# Editing a minibinder against ribosome-binding factor A

The starting design was a helical minibinder of 80 residues, with its first two helices laid against ribosome-binding factor A from Borreliaceae.

Starting design: SEEAIEMIKYLIEMYELKQESEDENEKQMLYNVMRSAMNNLGILIKGKLDAKDLAEFKKMDPDDENFESFMKFILEKLQQ

Target: MYKNIKKFKLESFIAQEIGNLIVSGGIKDPRIHSFLTVVKVEFSKDLINAKVFMGSIKEGASLDNAVKALNNAKGFIQSQIIKRIKVRSTPKLLFVKDDSLSKSFYVNKLIEGLNTTREN

Predicted structure:
């Protein structure tokens, strides 16, 4: 019971810390940009592994390259999470691309784009 | 910064899409993305808002009825 509450808090804290590192420049890789977002985090039952689903809210940014950069930096990211969240063990992170935002967001934005182009 | 301004514009657009959506899975996905984007925005605007406005930003939630008006308020402040 309390493990499930702890797991819920851990998911939120991991997503938050990943965002902090993306924006603060802690990961020195030009493929990482401020418009990357964490769509969800899925933990294994034993909390040893965590799959982090990444999206991008800015069209044209290479999400595949950003995901590769995040996976290359996962050791550093894991060490920063330990420092911030003070969990018993460091989950092993795997960053994966998530298309769900682009399917909904871009379709609606394209439809509305004709109405918003005059505002710029 | 230009990144913060652009992020706020995306947040406003995502809010409008979330309010219009009839798909609960889409609404949940938009909520999660907006929470993630707000976290990134908070770092981008650090030092650019007074303490009162920053405290209000930290309490703001994508489901708050005042979300859109508050984001527009922050947008105006950053563009001054």
């Amino acid at each position: 019971m309390y493990k499930n509450i702890k797991k819920f808090k851990l998911e939120s804290f991991i997503a938050q810390e990943i965002g902090n590192l993306i924006v603060s420049g802690g990961i020195k890789d030009p493929r990482i940009h401020s418009f990357l977002t964490v769509v969800k985090v899925e933990f294994s039952k034993d909390l040893i592994n965590a799959k982090v689903f990444m999206g991008s809210i800015k069209e044209g940014a290479s999400l595949d390259n950003a995901v590769k950069a995040l996976n290359n930096a996962k050791g550093f990211i894991q060490s920063q999470i330990i420092k911030r969240i003070k969990v018993r063990s460091t989950p092993k992170l795997l960053f994966v691309k998530d298309d769900s935002l682009s399917k909904s967001f871009y379709v609606n934005k394209l439809i509305e784009g004709l109405n918003t182009t005059r505002e710029n | 910064s230009e990144e913060a301004i652009e992020m706020i514009k995306y947040l406003i657009e995502m809010y409008e899409l979330k309010q219009e959506s009839e798909d609960e899975n889409e609404k949940q996905m938009l909520y999660n993305v907006m929470r993630s984007a707000m976290n990134n925005l908070g770092i981008l605007i650090k030092g650019k808002l007074d303490a009162k406005d920053l405290a209000e930003f930290k309490k703001m939630d994508p489901d708050d009825e005042n979300f859109e008006s508050f984001m527009k308020f922050i947008l105006e402040k950053l563009q001054q």

Binder helix 1 rested on the target's Phe35, Ile57, Lys58 and Phe105. Helix 2 ran from target Leu101, across the strand from Leu36 to Val39, to the helix carrying Asn20 and Val23. All the structures were modelled and all effects on binding were predicted from them, with nothing measured.

## V33F and A37H

With V33F and A37H in helix 2, predicted affinity fell far below that of the starting design. Binder Val33 had nestled against target Thr37 and Leu101, while Ala37 only grazed Thr37 and Ile57. The mutant could not be placed reliably. Two rings may have been too bulky so close to the target strand.

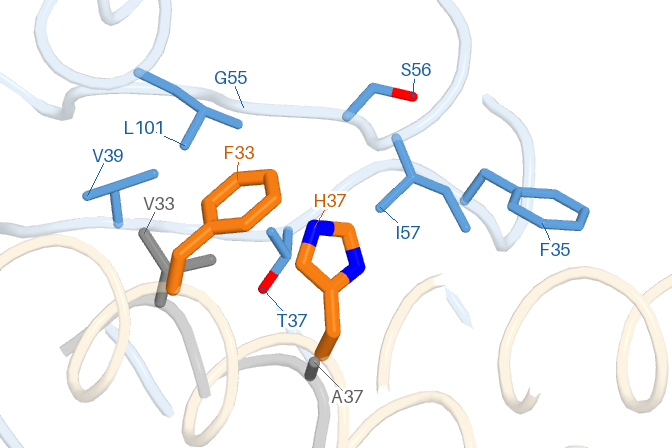
V33F and A37H near target Thr37, Ile57 and Leu101, with old side chains gray, new ones orange and target residues blue. Only one of the repeated predictions is pictured each time, with dashes for its possible hydrogen bonds; only those that persist from model to model count as bonds in the text.

## L17I and N40Q

L17I and N40Q together improved predicted binding over the starting design. On helix 1, Ile17 reached target Phe105 and Asn108, where leucine had made no lasting contact. On helix 2, Gln40 kept asparagine's contact with target Val23 and its hydrogen bonds to the backbone of Ser34 and Leu36. One carbon longer, it also touched Gly19 and hydrogen-bonded to Thr37. Either edit could have helped, and both were carried forward.

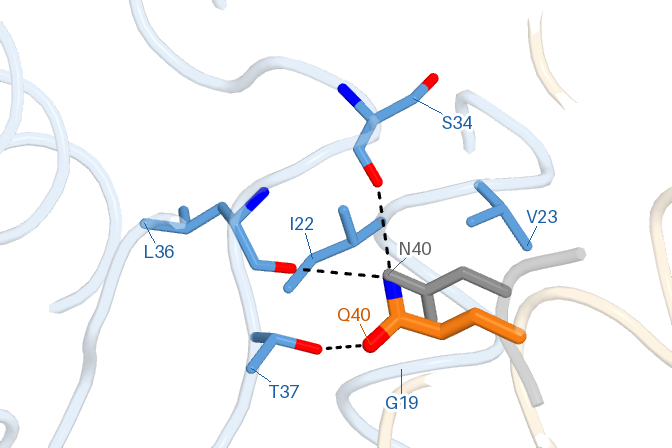
N40Q among target Gly19, Val23, Ser34, Leu36 and Thr37.

## E3D and S36N

Adding E3D and S36N raised predicted affinity, giving a new best design so far. Near the start of helix 1, the shorter Asp3 kept the hydrogen bond to target Ser34 and also leaned on Phe35. Binder Asn36 bonded to the backbone of target Val38, just as serine had, while binder Asn39 lost hydrogen bonding. These contacts did not clearly explain the gain.

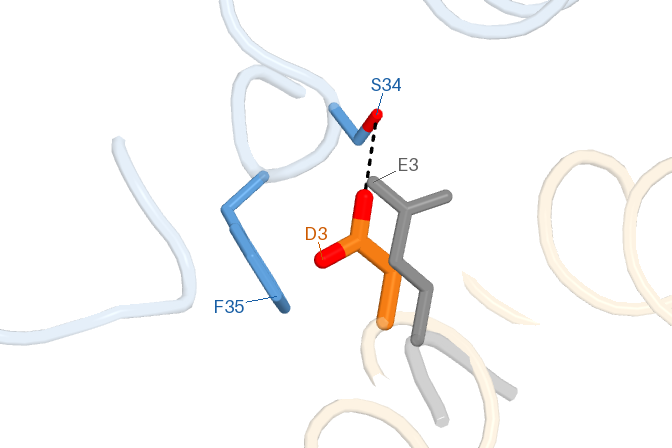
E3D beside target Ser34 and Phe35.

## I43V, M60V and F73G

I43V, M60V and F73G left predicted binding about unchanged and were not kept. Shortening binder Ile43 in helix 2 gave up target Asn20 but preserved the contact with Val23, perhaps the more useful partner for a nonpolar side chain. Binder positions 60, in a loop, and 73, in helix 4, engaged the target neither before nor after.

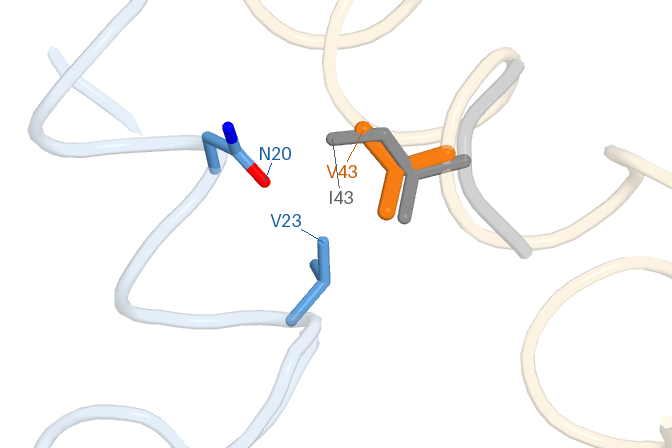
I43V next to target Asn20 and Val23.

## I17A, N36S and I43V

The mutant with I17A, N36S and I43V came out behind the best design so far in the prediction. Binder Ala17 still touched target Phe105 but no longer Asn108. Binder Ser36 retained the bond to the target's Val38 backbone, and Val43 again lost Asn20. Since I43V had just been tolerated, positions 17 and 36 were the likelier causes.

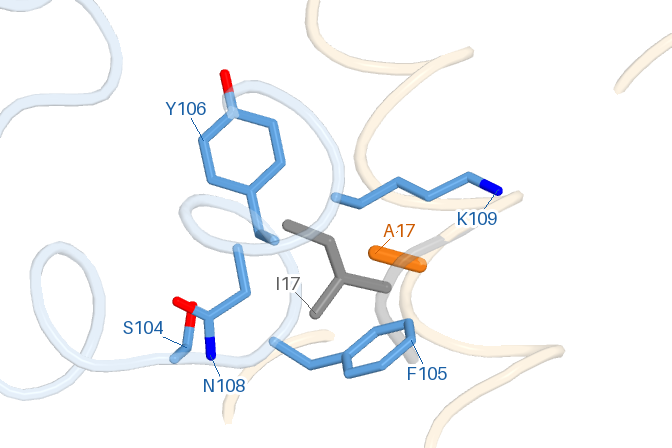
I17A facing target Phe105 and Asn108.

## E13R and D53M

Predicted affinity hardly moved with E13R and D53M, and neither was retained. In helix 1, Arg13 kept glutamate's contact with target Phe105, adding a hydrogen bond to its backbone and a salt bridge to target Glu59. Position 53 in helix 3 stayed out of the interface. Why no gain? Possibly the new polar bonds only repaid the cost of displacing water.

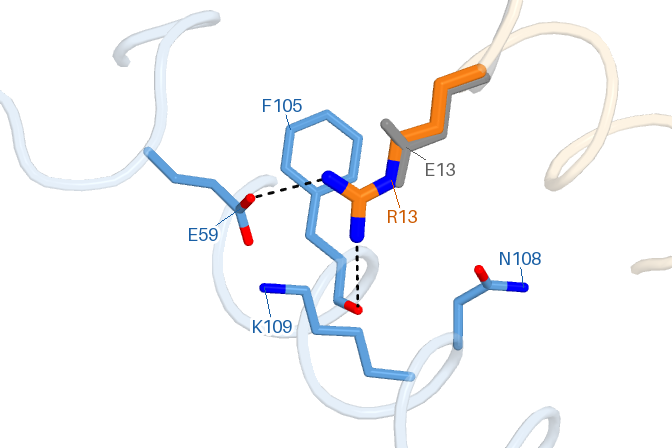
E13R with target Glu59, Phe105, Asn108 and Lys109.

## E6L, E26I and V33A

E6L, E26I and V33A made the design far less likely to bind, by the model. Binder Leu6 stayed on target Phe35 but could not form glutamate's salt bridge to Lys58. Binder Ile26 lost the hydrogen bond to target Ser104, and Ala33 only skimmed the strand where valine had met target Val39. Each edit removed something, so the blame could not be assigned to one.

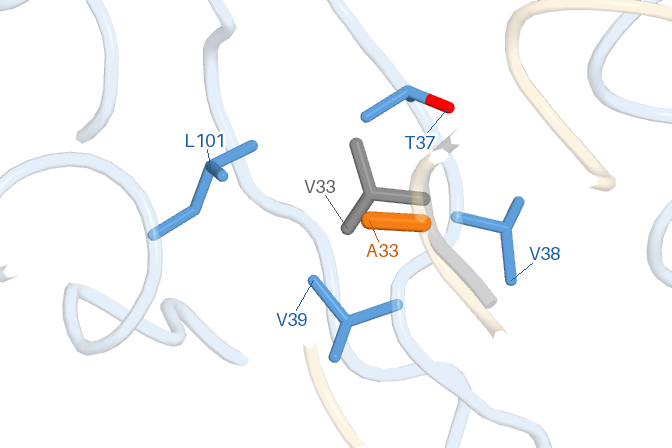
V33A over target Thr37, Val38, Val39 and Leu101.

## I12V and I43V

I12V with I43V tied with the best design so far in the prediction and was set aside. Binder position 12 in helix 1 had no regular partner in either form. Binder Val43 once more held target Val23 without Asn20, further evidence that this touch on Asn20 was dispensable.

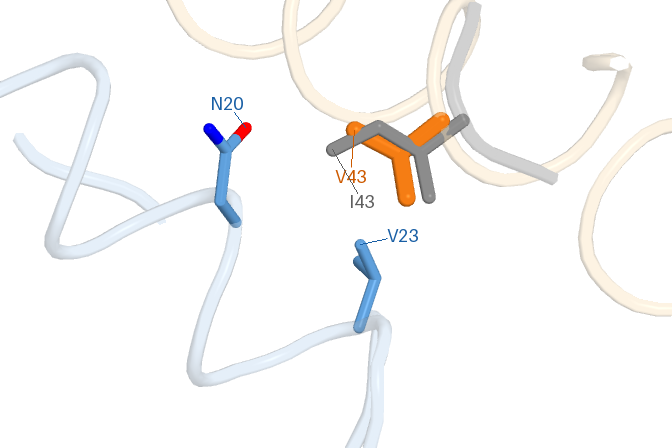
I43V alongside target Asn20 and Val23.

## Y10A and E56Q

After Y10A and E56Q, predicted binding was much the same, and both were dropped. Binder Tyr10 had covered target Ile57, Lys58 and Phe105, whereas alanine reached only Ile57. Binder Met7 shifted from target Phe35 to Ile57, which may have compensated for the missing ring. Position 56 in helix 3 remained outside the interface.

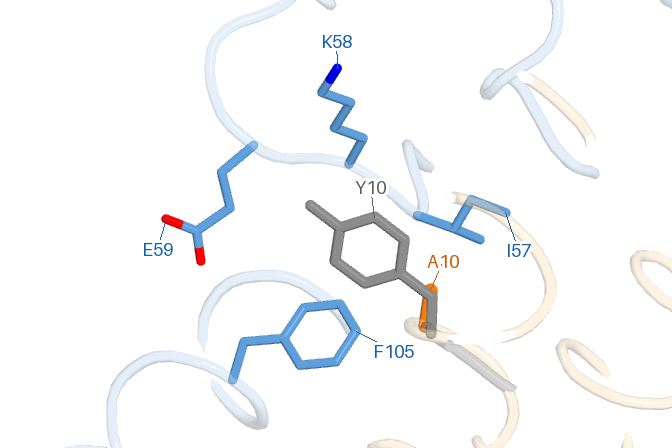
Y10A near target Ile57, Lys58 and Phe105.

## R35E, A55K and D61K

The charge edits R35E, A55K and D61K had little effect on predicted affinity and were not adopted. Binder Arg35 in helix 2 had merely brushed target Phe8, and glutamate found no lasting partner. Binder positions 55 and 61 had none before or after, so these charges probably faced solvent.

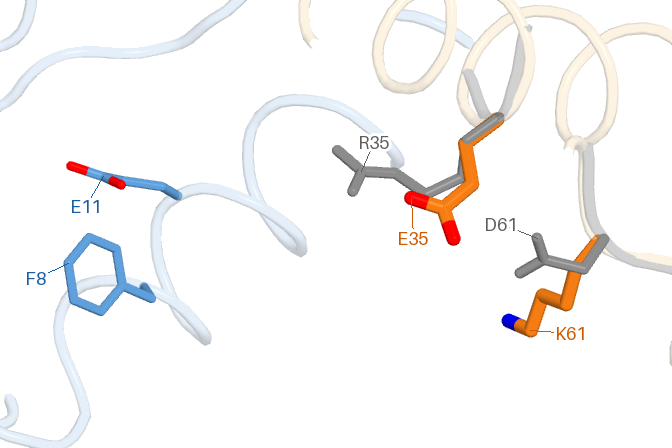
R35E and D61K, with target Phe8 and Glu11.

## E13H and M29D

Predicted binding was sharply reduced by E13H and M29D. Binder His13 touched target Leu114 in place of Phe105. In helix 2, Met29 had lain against target Ser100 and Leu101, and aspartate held neither. Binder Met14 also left Leu101, and binder Gln40 lost its bond to target Thr37. A short, charged side chain plausibly suited the leucine surface poorly, though M29D was never tried alone.

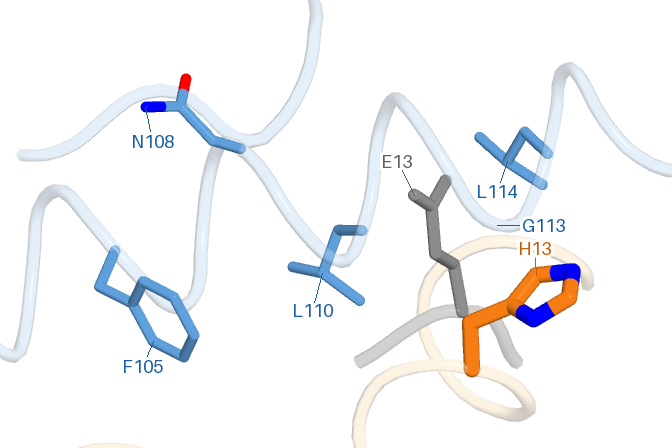
E13H among target Phe105, Asn108 and Leu114.

## N25D and L54M

The N25D and L54M mutant was about as likely to bind as the best design so far, by the model, and did not replace it. Neither binder position, in helices 2 and 3 respectively, made consistent contact with the target before or after.

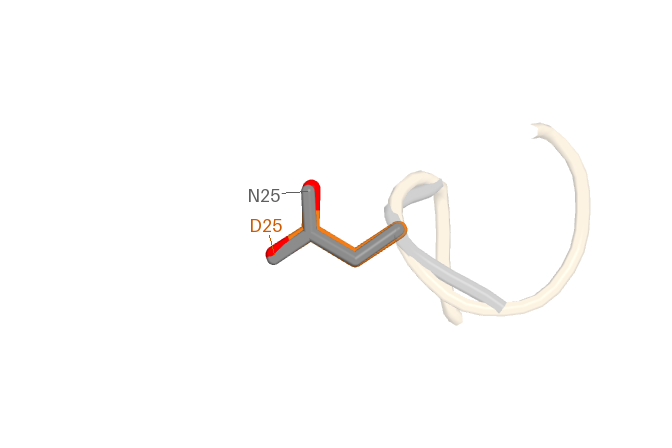
N25D, with no target residue near enough to draw.

## E16K, A37V and L41I

With E16K, A37V and L41I, predicted affinity rose, and all three were carried forward. Binder Val37 settled against target Thr37 and Ile57, which alanine had scarcely reached, and binder Met7 gained Ile57 too. Binder positions 16 and 41 stayed clear of the target. Filling a small gap with valine was the likeliest explanation, although no mutant isolated it.

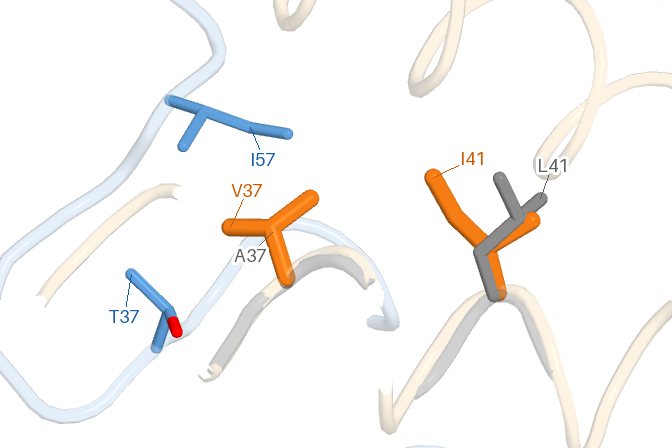
A37V and L41I, with target Thr37 and Ile57.

## M14Y and Q40I

M14Y and Q40I came out far behind the new best design so far in the prediction. In helix 1, Tyr14 kept methionine's contacts with target Leu101 and Phe105 and added Ile57, including a backbone hydrogen bond. Binder Ile40, however, touched only target Gly19, giving up Val23 and the bonds to Ser34, Leu36 and Thr37. Losing glutamine's amide probably outweighed anything tyrosine offered.

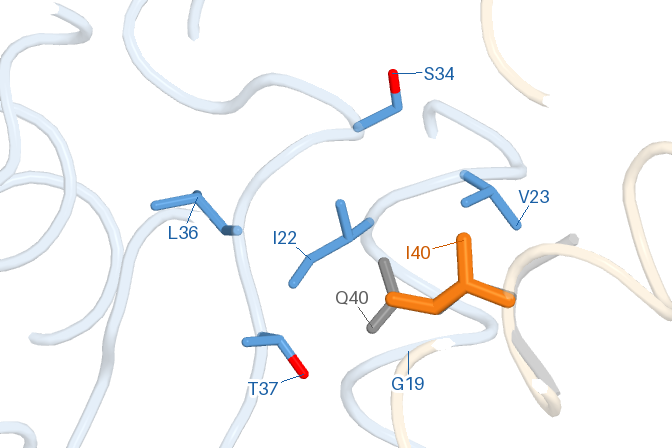
Q40I amid target Gly19, Val23, Ser34, Leu36 and Thr37.

## E13Y and Q40F

E13Y and Q40F reduced predicted binding. Binder Tyr13 stayed on target Phe105 and added hydrogen bonds to Asn108 and Glu112. Binder Phe40 pressed against target Gly19, Ile22, Val23 and Ser34, but made none of glutamine's hydrogen bonds. A broad nonpolar surface apparently could not stand in for them.

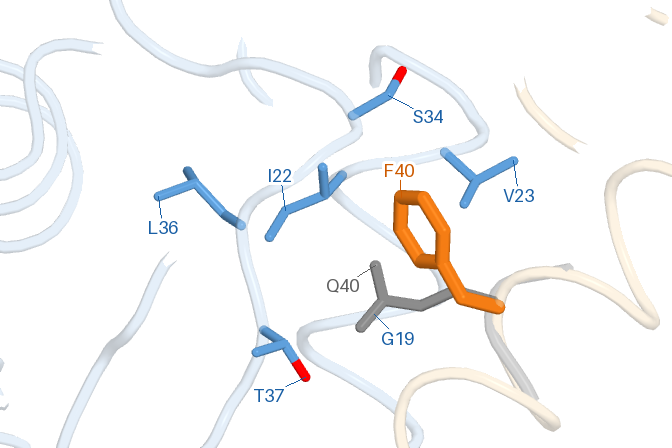
Q40F beside target Gly19, Ile22, Val23 and Ser34.

## I17Y and L30F

Predicted affinity fell with I17Y and L30F. Binder Tyr17 lost isoleucine's hold on target Phe105 and Asn108 and only grazed Lys109. In helix 2, Phe30 met target Ser104, where leucine had brushed Leu101, and binder Met14 slipped off Leu101. The rings may have fitted poorly along this target helix.

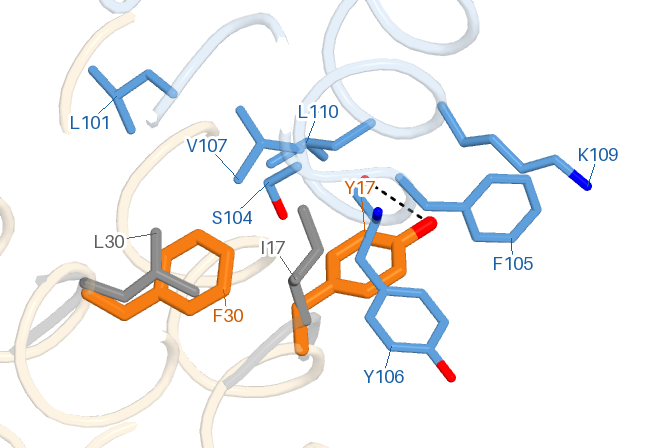
I17Y and L30F along target Leu101, Ser104, Phe105 and Lys109.

## E6R, V33A and N36K

By the model, the mutant carrying E6R, V33A and N36K was far less likely to bind. It had no dependable placement, so only the old contacts offered clues. Binder Arg6 put a positive charge where glutamate had paired with target Lys58. Binder Ala33 shortened a side chain that had met target Val39 and Leu101, and Lys36 replaced the asparagine bonded to the target's Val38 backbone. Any of these could have hurt.

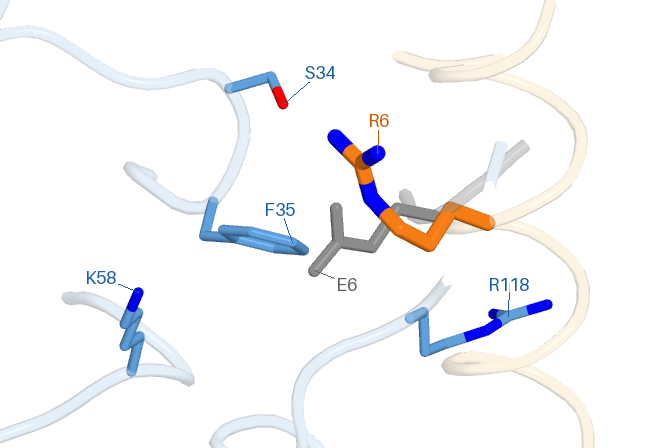
E6R near target Phe35, Lys58 and Arg118.

## D3W, M7I and Q40Y

D3W, M7I and Q40Y brought a steep fall in predicted affinity, and the mutant's position on the target was again uncertain. Binder Asp3 had hydrogen-bonded to target Ser34, binder Met7 had spanned target Phe35 and Ile57, and binder Gln40 had bonded to the target's loop and strand. Large rings at positions 3 and 40 may have crowded the target around Ser34.

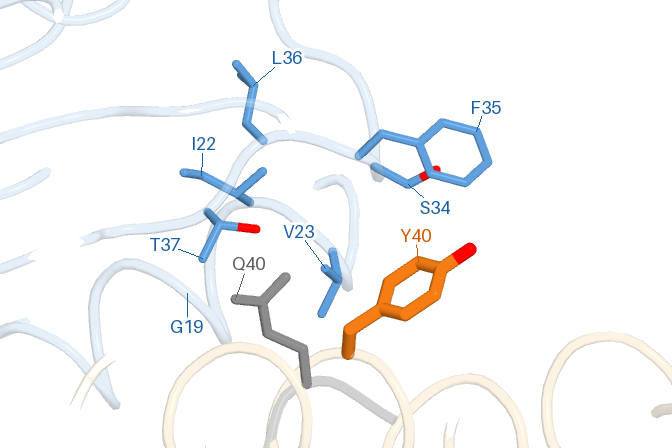
Q40Y among target Val23, Ser34, Leu36 and Thr37.

## M14W and I43L

M14W and I43L left predicted binding essentially unchanged and were not kept. Binder Trp14 held target Leu101 and exchanged Phe105 for Ile57, while binder Leu43 met target Asn20 and Val23 as isoleucine had. Binder Gln40 lost its bond to target Ser34 but kept the others. Position 14 thus seemed to have room for a ring, pointing further to Q40I as the earlier problem.

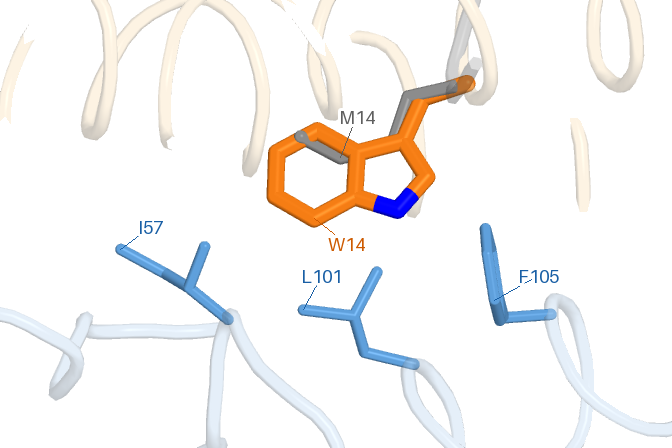
M14W with target Ile57, Leu101 and Phe105.

## The final design: E3D, E16K, L17I, S36N, A37V, N40Q and L41I

The best design overall combined these seven edits. It came out far ahead of the start in the prediction, with a confidently modelled interface.

Final design: SEDAIEMIKYLIEMYKIKQESEDENEKQMLYNVMRNVMNQIGILIKGKLDAKDLAEFKKMDPDDENFESFMKFILEKLQQ

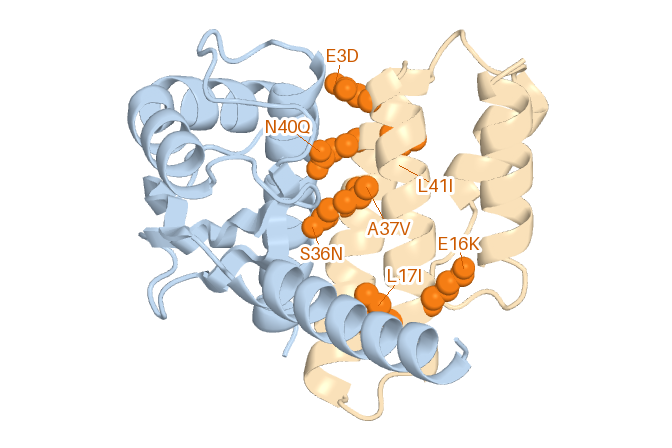
The final complex, with the target pale blue, the binder pale orange and side chains that differ from the start as orange spheres.

So what did this target want from a binder? Along helix 2, the predictions favored hydrogen bonds to the target's backbone: from glutamine at 40 to Ser34 and Leu36, with a further bond to Thr37, and from asparagine at 36 to Val38. Around these they favored moderate nonpolar side chains, with valines at binder positions 33 and 37 over the strand and methionine at 29 on target Leu101. On helix 1, they favored isoleucine at 17 against target Phe105 and Asn108. Acidic residues at binder positions 3, 6 and 26 partnered target Ser34, Lys58 and Ser104, respectively.

Binder positions 10, 13, 14 and 43 tolerated some variation. The predictions went against mutants that replaced Gln40, enlarged or shrank Val33 or Ile17, put aspartate at 29, or removed the acid at 6. Because every mutant carried several edits, each of these preferences remained an inference.